The target is RNA polymerase subunit sigma-24 from Eubacteriales.

Target sequence: MTKKELSQLFYLNREIEQNKKRLAELEEAAISCTAGEITGMPHGSGSVDKLGNYAAEIADLKALIELNIQKCWYELNRINRYIQGVEDSFMRQVLTYRYVNGLSWNQIALSIGGGNTADSVRMAHNRFLKEN

Starting minibinder sequence: ELDEADFEAAMKALIRALEKNSGLSDSFIEDILELFREAFENSNGDESSDEVYYNMYQFAYFLSGGAFRSFLDDLDDD

Modelled complex:
Amino acid sequence: MTKKELSQLFYLNREIEQNKKRLAELEEAAISCTAGEITGMPHGSGSVDKLGNYAAEIADLKALIELNIQKCWYELNRINRYIQGVEDSFMRQVLTYRYVNGLSWNQIALSIGGGNTADSVRMAHNRFLKEN
Amino acid sequence: ELDEADFEAAMKALIRALEKNSGLSDSFIEDILELFREAFENSNGDESSDEVYYNMYQFAYFLSGGAFRSFLDDLDDD
């Protein structure tokens, strides 16, 4: 597997976090819309259109989050299946820490110990992906 | 072989992680739980029930928001 393929769980996680932030903003805006604003004249269907637009966008975003969570399950299984085929136990740990657990290189070095540094782990990882 | 108690523990971890994700529909949660039940039944103890169990716990950890706080993209790329 390429580095890009191994990183898919990370990219999905980032998208889910961004979508959850947007969802919270939309839900808050929709609450403000239903609380009513009486300082100006109602514009007939204007307020109803805004609330309908929020509801549609909220529904779409919830569906996208659900789809991406399901994709994460399939990507996690795919990544783990690849890692199980790696003969070197050290590299299996590095790949799991990096691409499944999402640790930084420094965190991986601390977790493995044995005099490893962030740079030594990263270089071993880069060499492995180049040769495999 | 993964026994029933281990599977139920993994399912409880998954349910907790899913419930912490606000905005998920009940039907989606049921679909995900069914995926895991099918995976457990298909593993049947003859292949790697341990693999299914391991993947379920990792997925629950991921859903809890514990993963990827330090990101890949700060790495330069060779």

All structures and changes in binding described here are computed predictions, not measurements.

## Mutant 1: G23V, F62L, S70G, D74E

The starting binder is the first template, the design against which a mutant is judged. Its F62, in helix 3, rests on target L9, N13 and C72, while its loop residues G23, S70 and D74 only graze the target.

The four substitutions are predicted to be tolerated, with no clear gain, so the template stays. V23 reaches target L23 and I65, and E74 forms a salt bridge with target R98, but L62 loses target N13. Gains and losses may cancel.

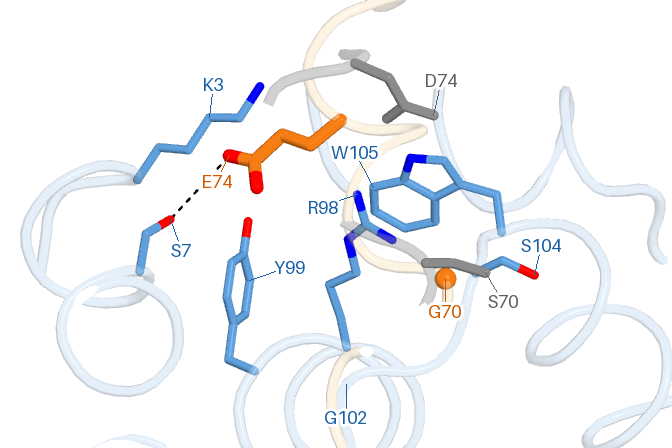
D74E and S70G near target R98, G102 and S104, with old side chains gray, new ones orange and target residues blue. These views use one predicted model apiece and draw its polar contacts as dashes; only those that persist from model to model count as bonds in the text.

## Mutant 2: S25A, F68Y, L72I

All three positions lie in binder loops. S25 hydrogen-bonds to target E66, F68 covers target L9, F10, N13, V100 and G102, and L72 touches target F10.

This mutant ranks lower. A25 keeps only the backbone hydrogen bond, Y68 trades target V100 for bonds to the backbone of Y99 and N101, and I72 adds target R14. Losing the serine hydroxyl or burying the tyrosine one could be responsible.

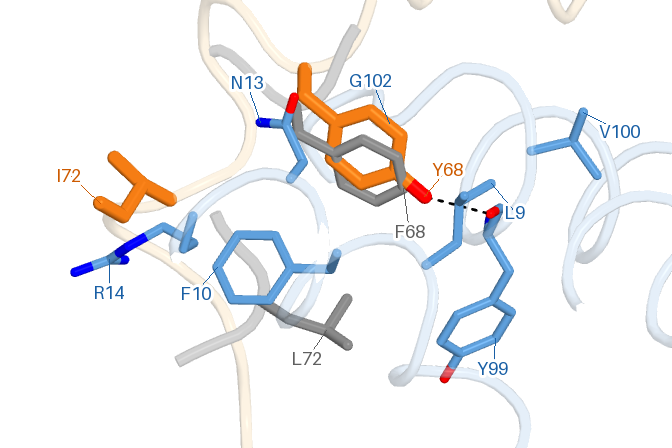
F68Y and L72I beside target F10, N13, R14 and Y99.

## Mutant 3: F62Y

A hydroxyl is added to the binder ring that lies against target L9, N13 and C72.

The substitution is predicted to be severely damaging, and the complex cannot be modelled reliably. The site probably lacks either room or a hydrogen-bond partner for the hydroxyl.

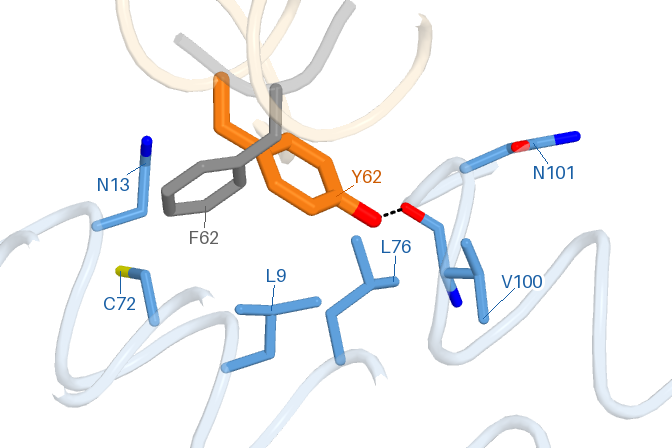
F62Y among target L9, N13, C72 and L76.

## Mutant 4: F59L

Binder F59, in helix 3, sits on a hydrophobic patch formed by target I69, C72, W73 and L76.

Leucine ranks lower and yields no dependable binding geometry. Hydrophobicity alone seems insufficient here, perhaps because it takes a broad ring to span the patch.

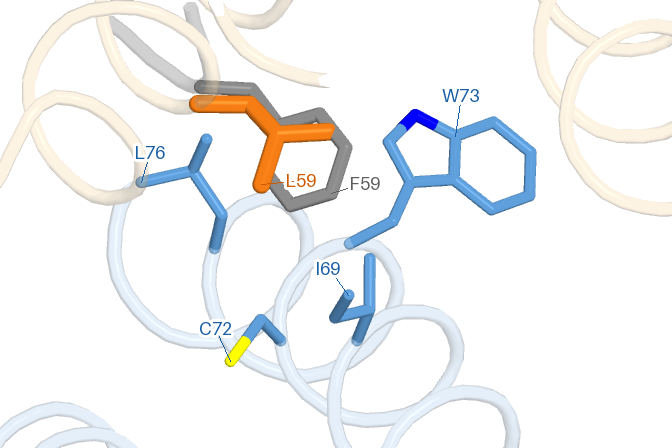
F59L facing target I69, C72, W73 and L76.

## Mutant 5: G23F

With no side chain, binder loop residue G23 only skims target K62 and E66.

Phenylalanine is predicted to be advantageous, and this mutant becomes the template. The ring lies against target K20, L23, K62 and I65, and binder L24 gains contact with target E66. Lysines have long hydrocarbon stems, so these four target residues probably offer a nonpolar bed that glycine leaves empty.

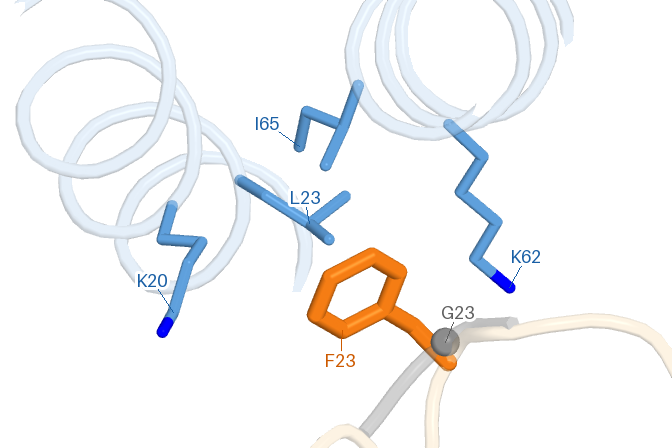
G23F with target K20, L23, K62 and I65.

## Mutant 6: F28I, F62L, F68E

Three binder rings are replaced. F28, in helix 2, touches target E66 and I69, while F62 and F68 share the surface around target L9 and N13.

The mutant ranks far lower, with no trustworthy model of the complex. Since F62L is tolerated within mutant 1, the charge that F68E brings to a largely nonpolar site is a likelier cause, though it is not tested alone.

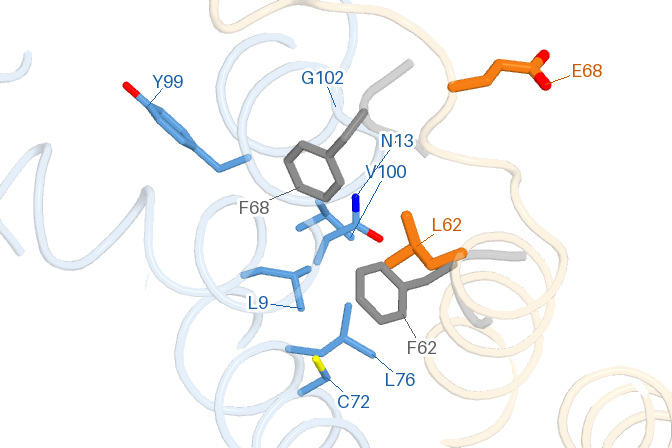
F68E and F62L overlaid on the template's pose, near target L9, N13, C72 and V100.

## Mutant 7: L24E, F59N, F71Y, D78N

Binder L24 contacts target E66 and I69, and F59 covers the patch around target W73. In the binder's tail, F71 touches target F10, R98 and G102, and D78 brushes target R122.

Together these are predicted to be highly damaging, and the binder cannot be placed with confidence. F59N is a natural suspect, because even the milder change to leucine ranks lower.

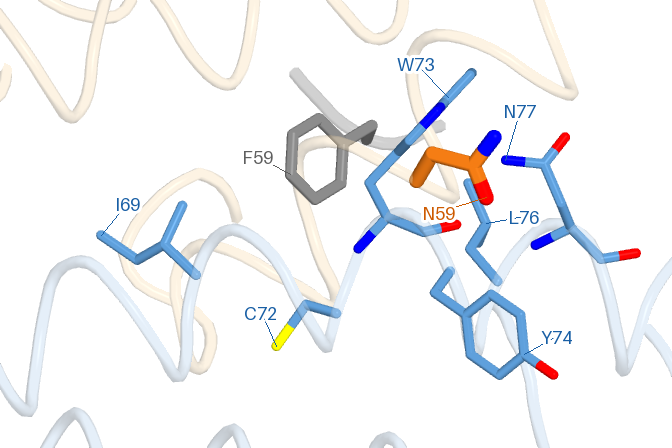
F59N overlaid on the template's pose, opposite target I69, C72, W73 and L76.

## Mutant 8: F28A, S70H, F71Q

Binder F28 lies on target E66 and I69, S70 hovers near target Q107, and F71 meets target F10, R98 and G102.

The combination ranks higher, and all three substitutions enter the template. H70 hydrogen-bonds to target Q107, A28 still touches target E66, and Q71 has no stable partner. Binder I32 and L35 now reach target I69 and W73, respectively, although binder S25 loses its bonds to target E66. Removing the bulky F28 may let helix 2 settle differently, but the credit cannot be assigned to one substitution.

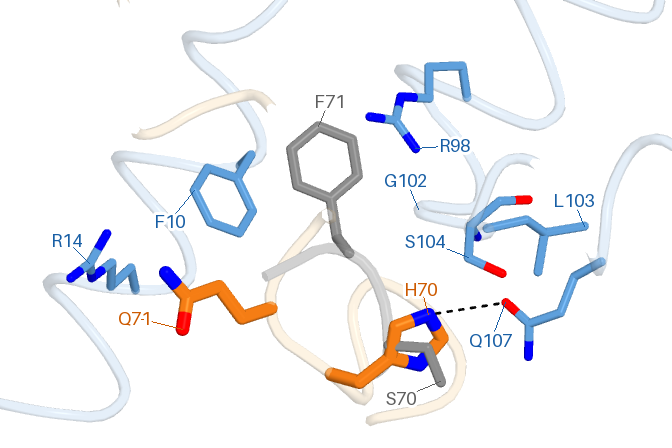
F71Q and S70H near target F10, R98, G102 and Q107.

## Mutant 9: N55S

Binder N55, in helix 3, nestles against target W73, L76 and N77 and hydrogen-bonds to target N77 and N80.

Serine is predicted to be damaging. It keeps both hydrogen bonds but packs only against target W73, which suggests that asparagine matters for the space it fills as well as for its polar groups.

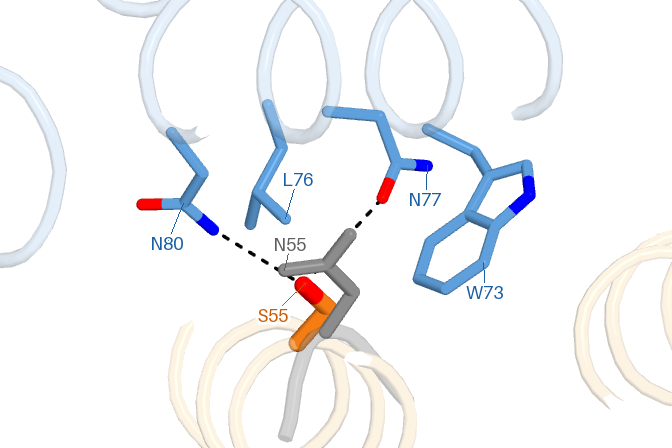
N55S with target W73, L76, N77 and N80.

## Mutant 10: L35M, F36Y, D73E, L75E

In binder helix 2, L35 contacts target Q70, W73 and Y74, and F36 contacts target W73. In the tail, D73 has no lasting partner and L75 touches target S7 and F10.

The result ranks lower. Y36 adds a hydrogen bond to target W73 and E75 forms salt bridges with target K3 and R98, but M35 retains only target W73. The new polar contacts, which compete with water, may not repay the lost packing.

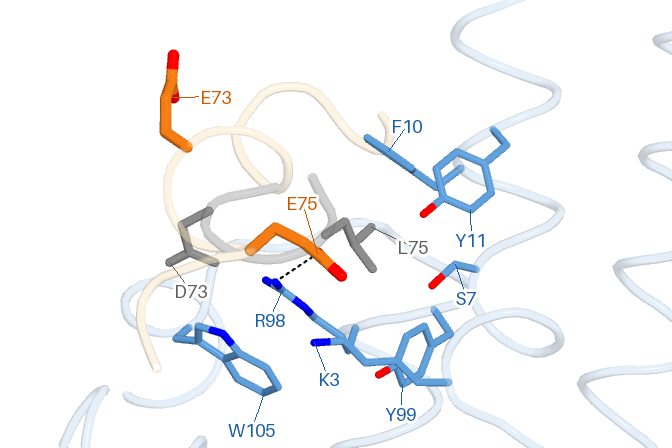
L75E and D73E near target K3, S7, F10 and R98.

## Mutant 11: A28Y, Q58V, L72D, L75V

Binder A28 touches target E66, and Q58, in helix 3, hydrogen-bonds to target N80. The tail leucines L72 and L75 both lean on target F10 and nearby residues.

This set ranks much lower, and the binder shifts on the target. Y28 reaches target E66 and I69, V58 touches target V100 but lacks the hydrogen bond, and D72 and V75 make no stable contact. Binder I32 also leaves target I69. Both renewed bulk at position 28 and a loosened tail could contribute.

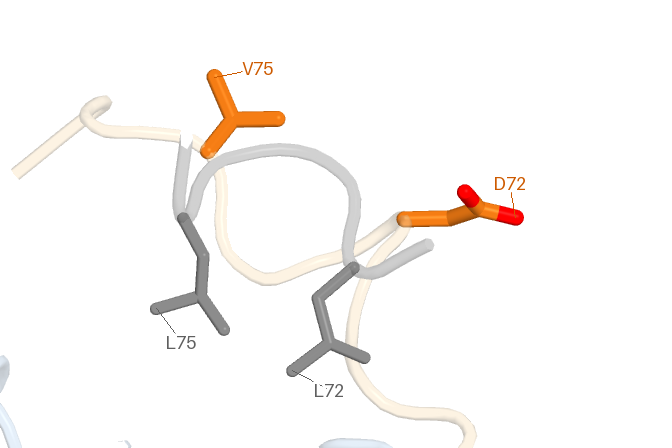
L75V and L72D, with the old binder overlaid on the new pose and no target residue near enough to draw.

## Mutant 12: L24D, A67S, D74N, D78S

In the binder's loops, L24 touches target I69, A67 touches target N101, and D78 grazes target K3. In this template, D74 forms a salt bridge with target R98 and hydrogen bonds with target K3 and W105.

The substitutions are predicted to be strongly damaging. D24 pairs with target K62, and S67 and S78 gain hydrogen bonds to target V100 and R122, but N74 scarcely reaches the target. Losing the D74 network or charging position 24 may outweigh the new bonds.

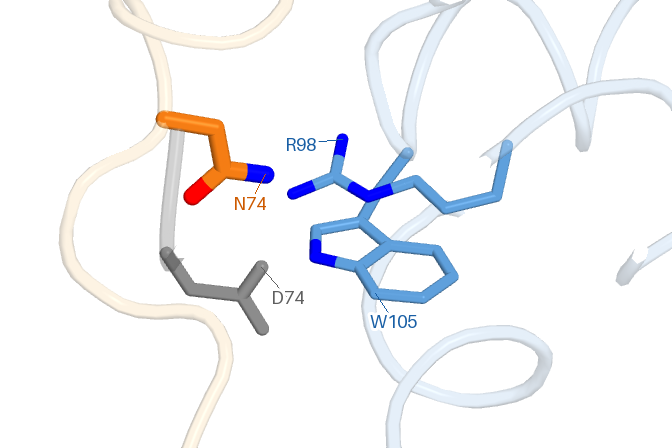
D74N beside target R98 and W105, with the old binder overlaid on the new pose.

## Mutant 13: D31H

Binder D31, in helix 2, holds its negative charge close to that of target E66.

Histidine ranks lower, even though it removes this pairing and hydrogen-bonds to target Q70. In helix 3, binder Q58, F59 and F62 lose contacts with target N80, L76 and C72, respectively. The local gain may come at the price of a poorer fit in the center.

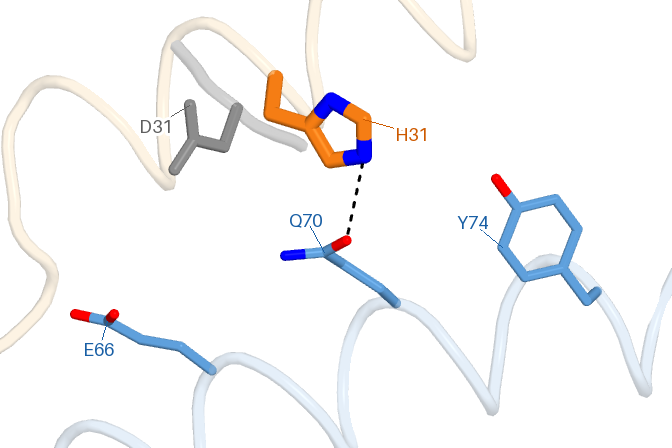
D31H with target E66, Q70 and Y74.

## Mutant 14: L35I, F59E, A67L, D74L

Binder L35 and F59 both lie against target W73, A67 touches target N101, and D74 bonds to target K3, R98 and W105.

The mutant ranks far below the template and gives no credible bound arrangement. Burying a charge at position 59 is a plausible cause, consistent with the other replacements of that ring, though the remaining substitutions may add to the damage.

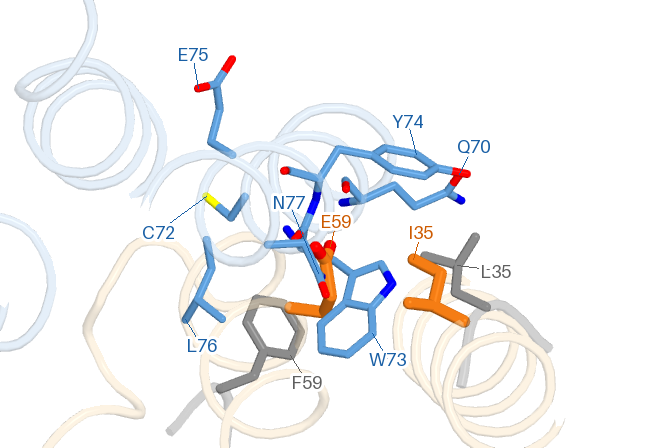
F59E and L35I overlaid on the template's pose, near target C72, W73, Y74 and L76.

## Mutant 15: E51F, F62L, H70G

Binder E51, in helix 3, touches target Q84. F62 contacts target L9, N13 and C72, and H70 hydrogen-bonds to target Q107.

The trio is predicted to be damaging. F51 spreads across target N77, N80, R81 and Q84, but L62 loses target C72 and G70 gives up the hydrogen bond. Extra coverage at the edge may not offset thinner central packing.

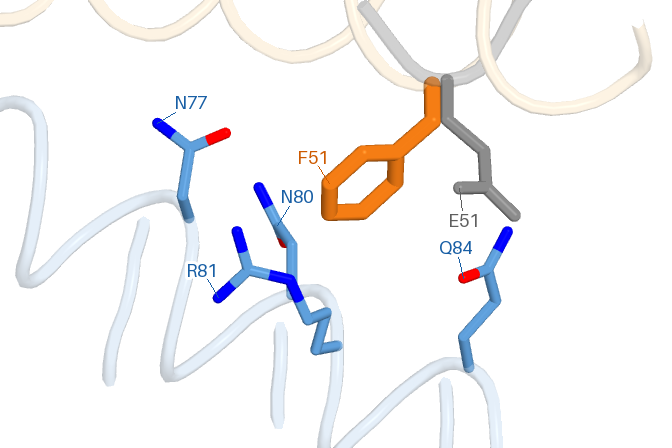
E51F against target N77, N80, R81 and Q84.

## Mutant 16: N55G, F62W, F68Y, D73F

Binder N55 bonds to target N77 and N80, F62 and F68 pack around target L9, and D73 has no consistent contact.

This combination ranks much lower, and its placement on the target is uncertain. Tryptophan may overfill the site at position 62, while glycine removes the side-chain bonds of N55 and tends to destabilize helices.

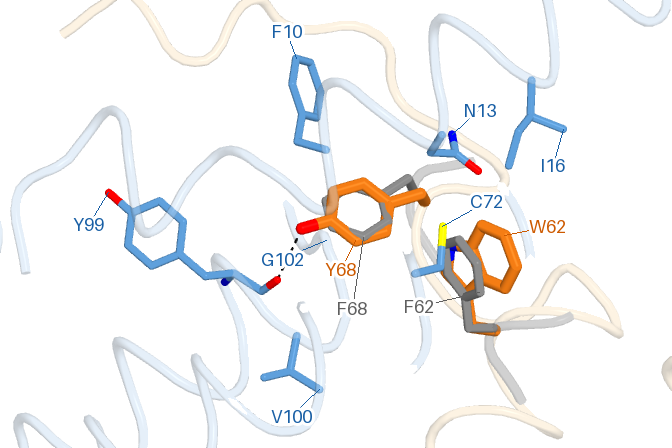
F68Y and F62W near target F10, N13, C72 and V100.

## Mutant 17: E51F, Y54N, H70G, D74E

In binder helix 3, E51 touches target Q84 and Y54 skims target N80 and T96. H70 bonds to target Q107, and D74 to target K3, R98 and W105.

These substitutions are predicted to be advantageous, and all four pass into the template. F51 covers target N80, R81 and Q84, and binder S25 regains its bonds to target E66. N54, G70 and E74 make little or no contact, so the bonds of H70 and D74 appear dispensable in this setting. Mutant 15 shares E51F and H70G, so the difference lies in keeping F62, adding Y54N and D74E, or both.

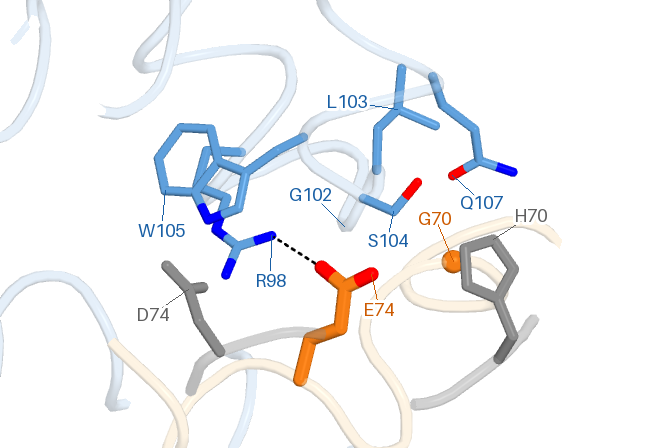
D74E and H70G near target R98, W105 and Q107, with the old binder overlaid on the new pose.

## Mutant 18: A39E

The small binder residue A39, in helix 2, sits against target W73.

Glutamate is predicted to be very damaging. It still touches target W73, but binder S25 loses its bonds to target E66, binder D31 again nears that like charge, and binder L35 leaves target Y74. A longer, charged side chain probably disturbs the seating of helix 2.

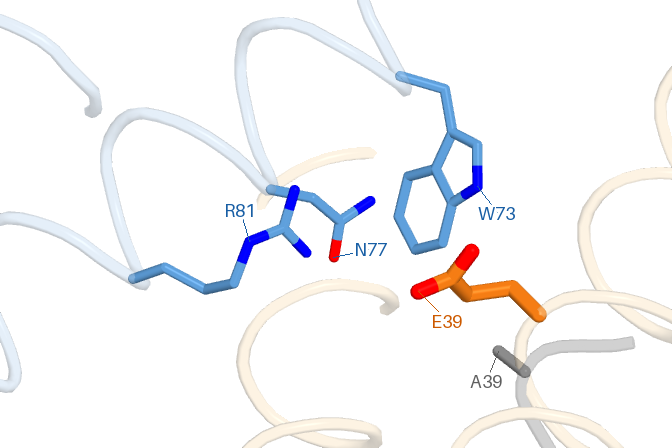
A39E with target W73, N77 and R81.

## The final design and what the target favors

The best design is mutant 17, which ranks far higher than the start. It carries G23F, F28A, E51F, Y54N, S70G, F71Q and D74E, and its interface is predicted with confidence.

Final sequence: ELDEADFEAAMKALIRALEKNSFLSDSAIEDILELFREAFENSNGDESSDFVYNNMYQFAYFLSGGAFRGQLDELDDD

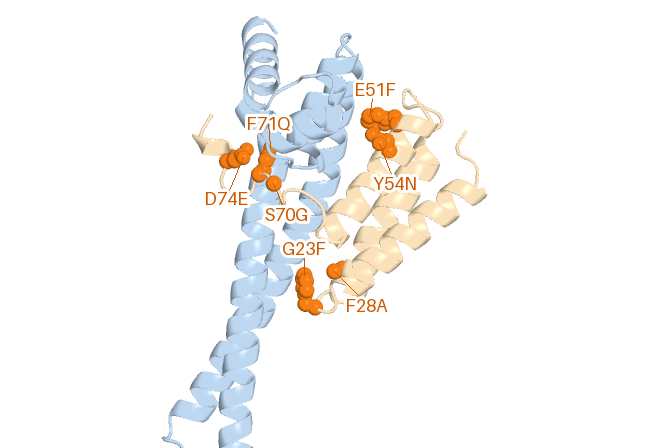
The final complex, with the target pale blue, the binder pale orange and side chains that differ from the start as orange spheres.

The predictions favor a core of phenylalanines: binder F59 on target C72, W73 and L76, F62 on target N13 and C72, and F68 on the surface around target L9, F10 and V100. Another at position 23, covering target K20, L23, K62 and I65, is the only gain traced to a single substitution. A ring at position 51 and alanine at 28 are favored only as parts of combinations.

Around target W73, the models prefer nonpolar binder residues L35 and F36 and a small A39. They also favor asparagine at binder position 55, which both packs and hydrogen-bonds. In the final model, binder Q58 and S25 add hydrogen bonds to target N80 and E66, respectively, whereas the tail's contacts vary from one template to the next.

The predictions argue against smaller or polar residues at binder position 59, larger rings at 62, glutamate at 39 and, less certainly, any replacement of F68. They generally favor preserving close packing over trading it for an extra hydrogen bond or salt bridge.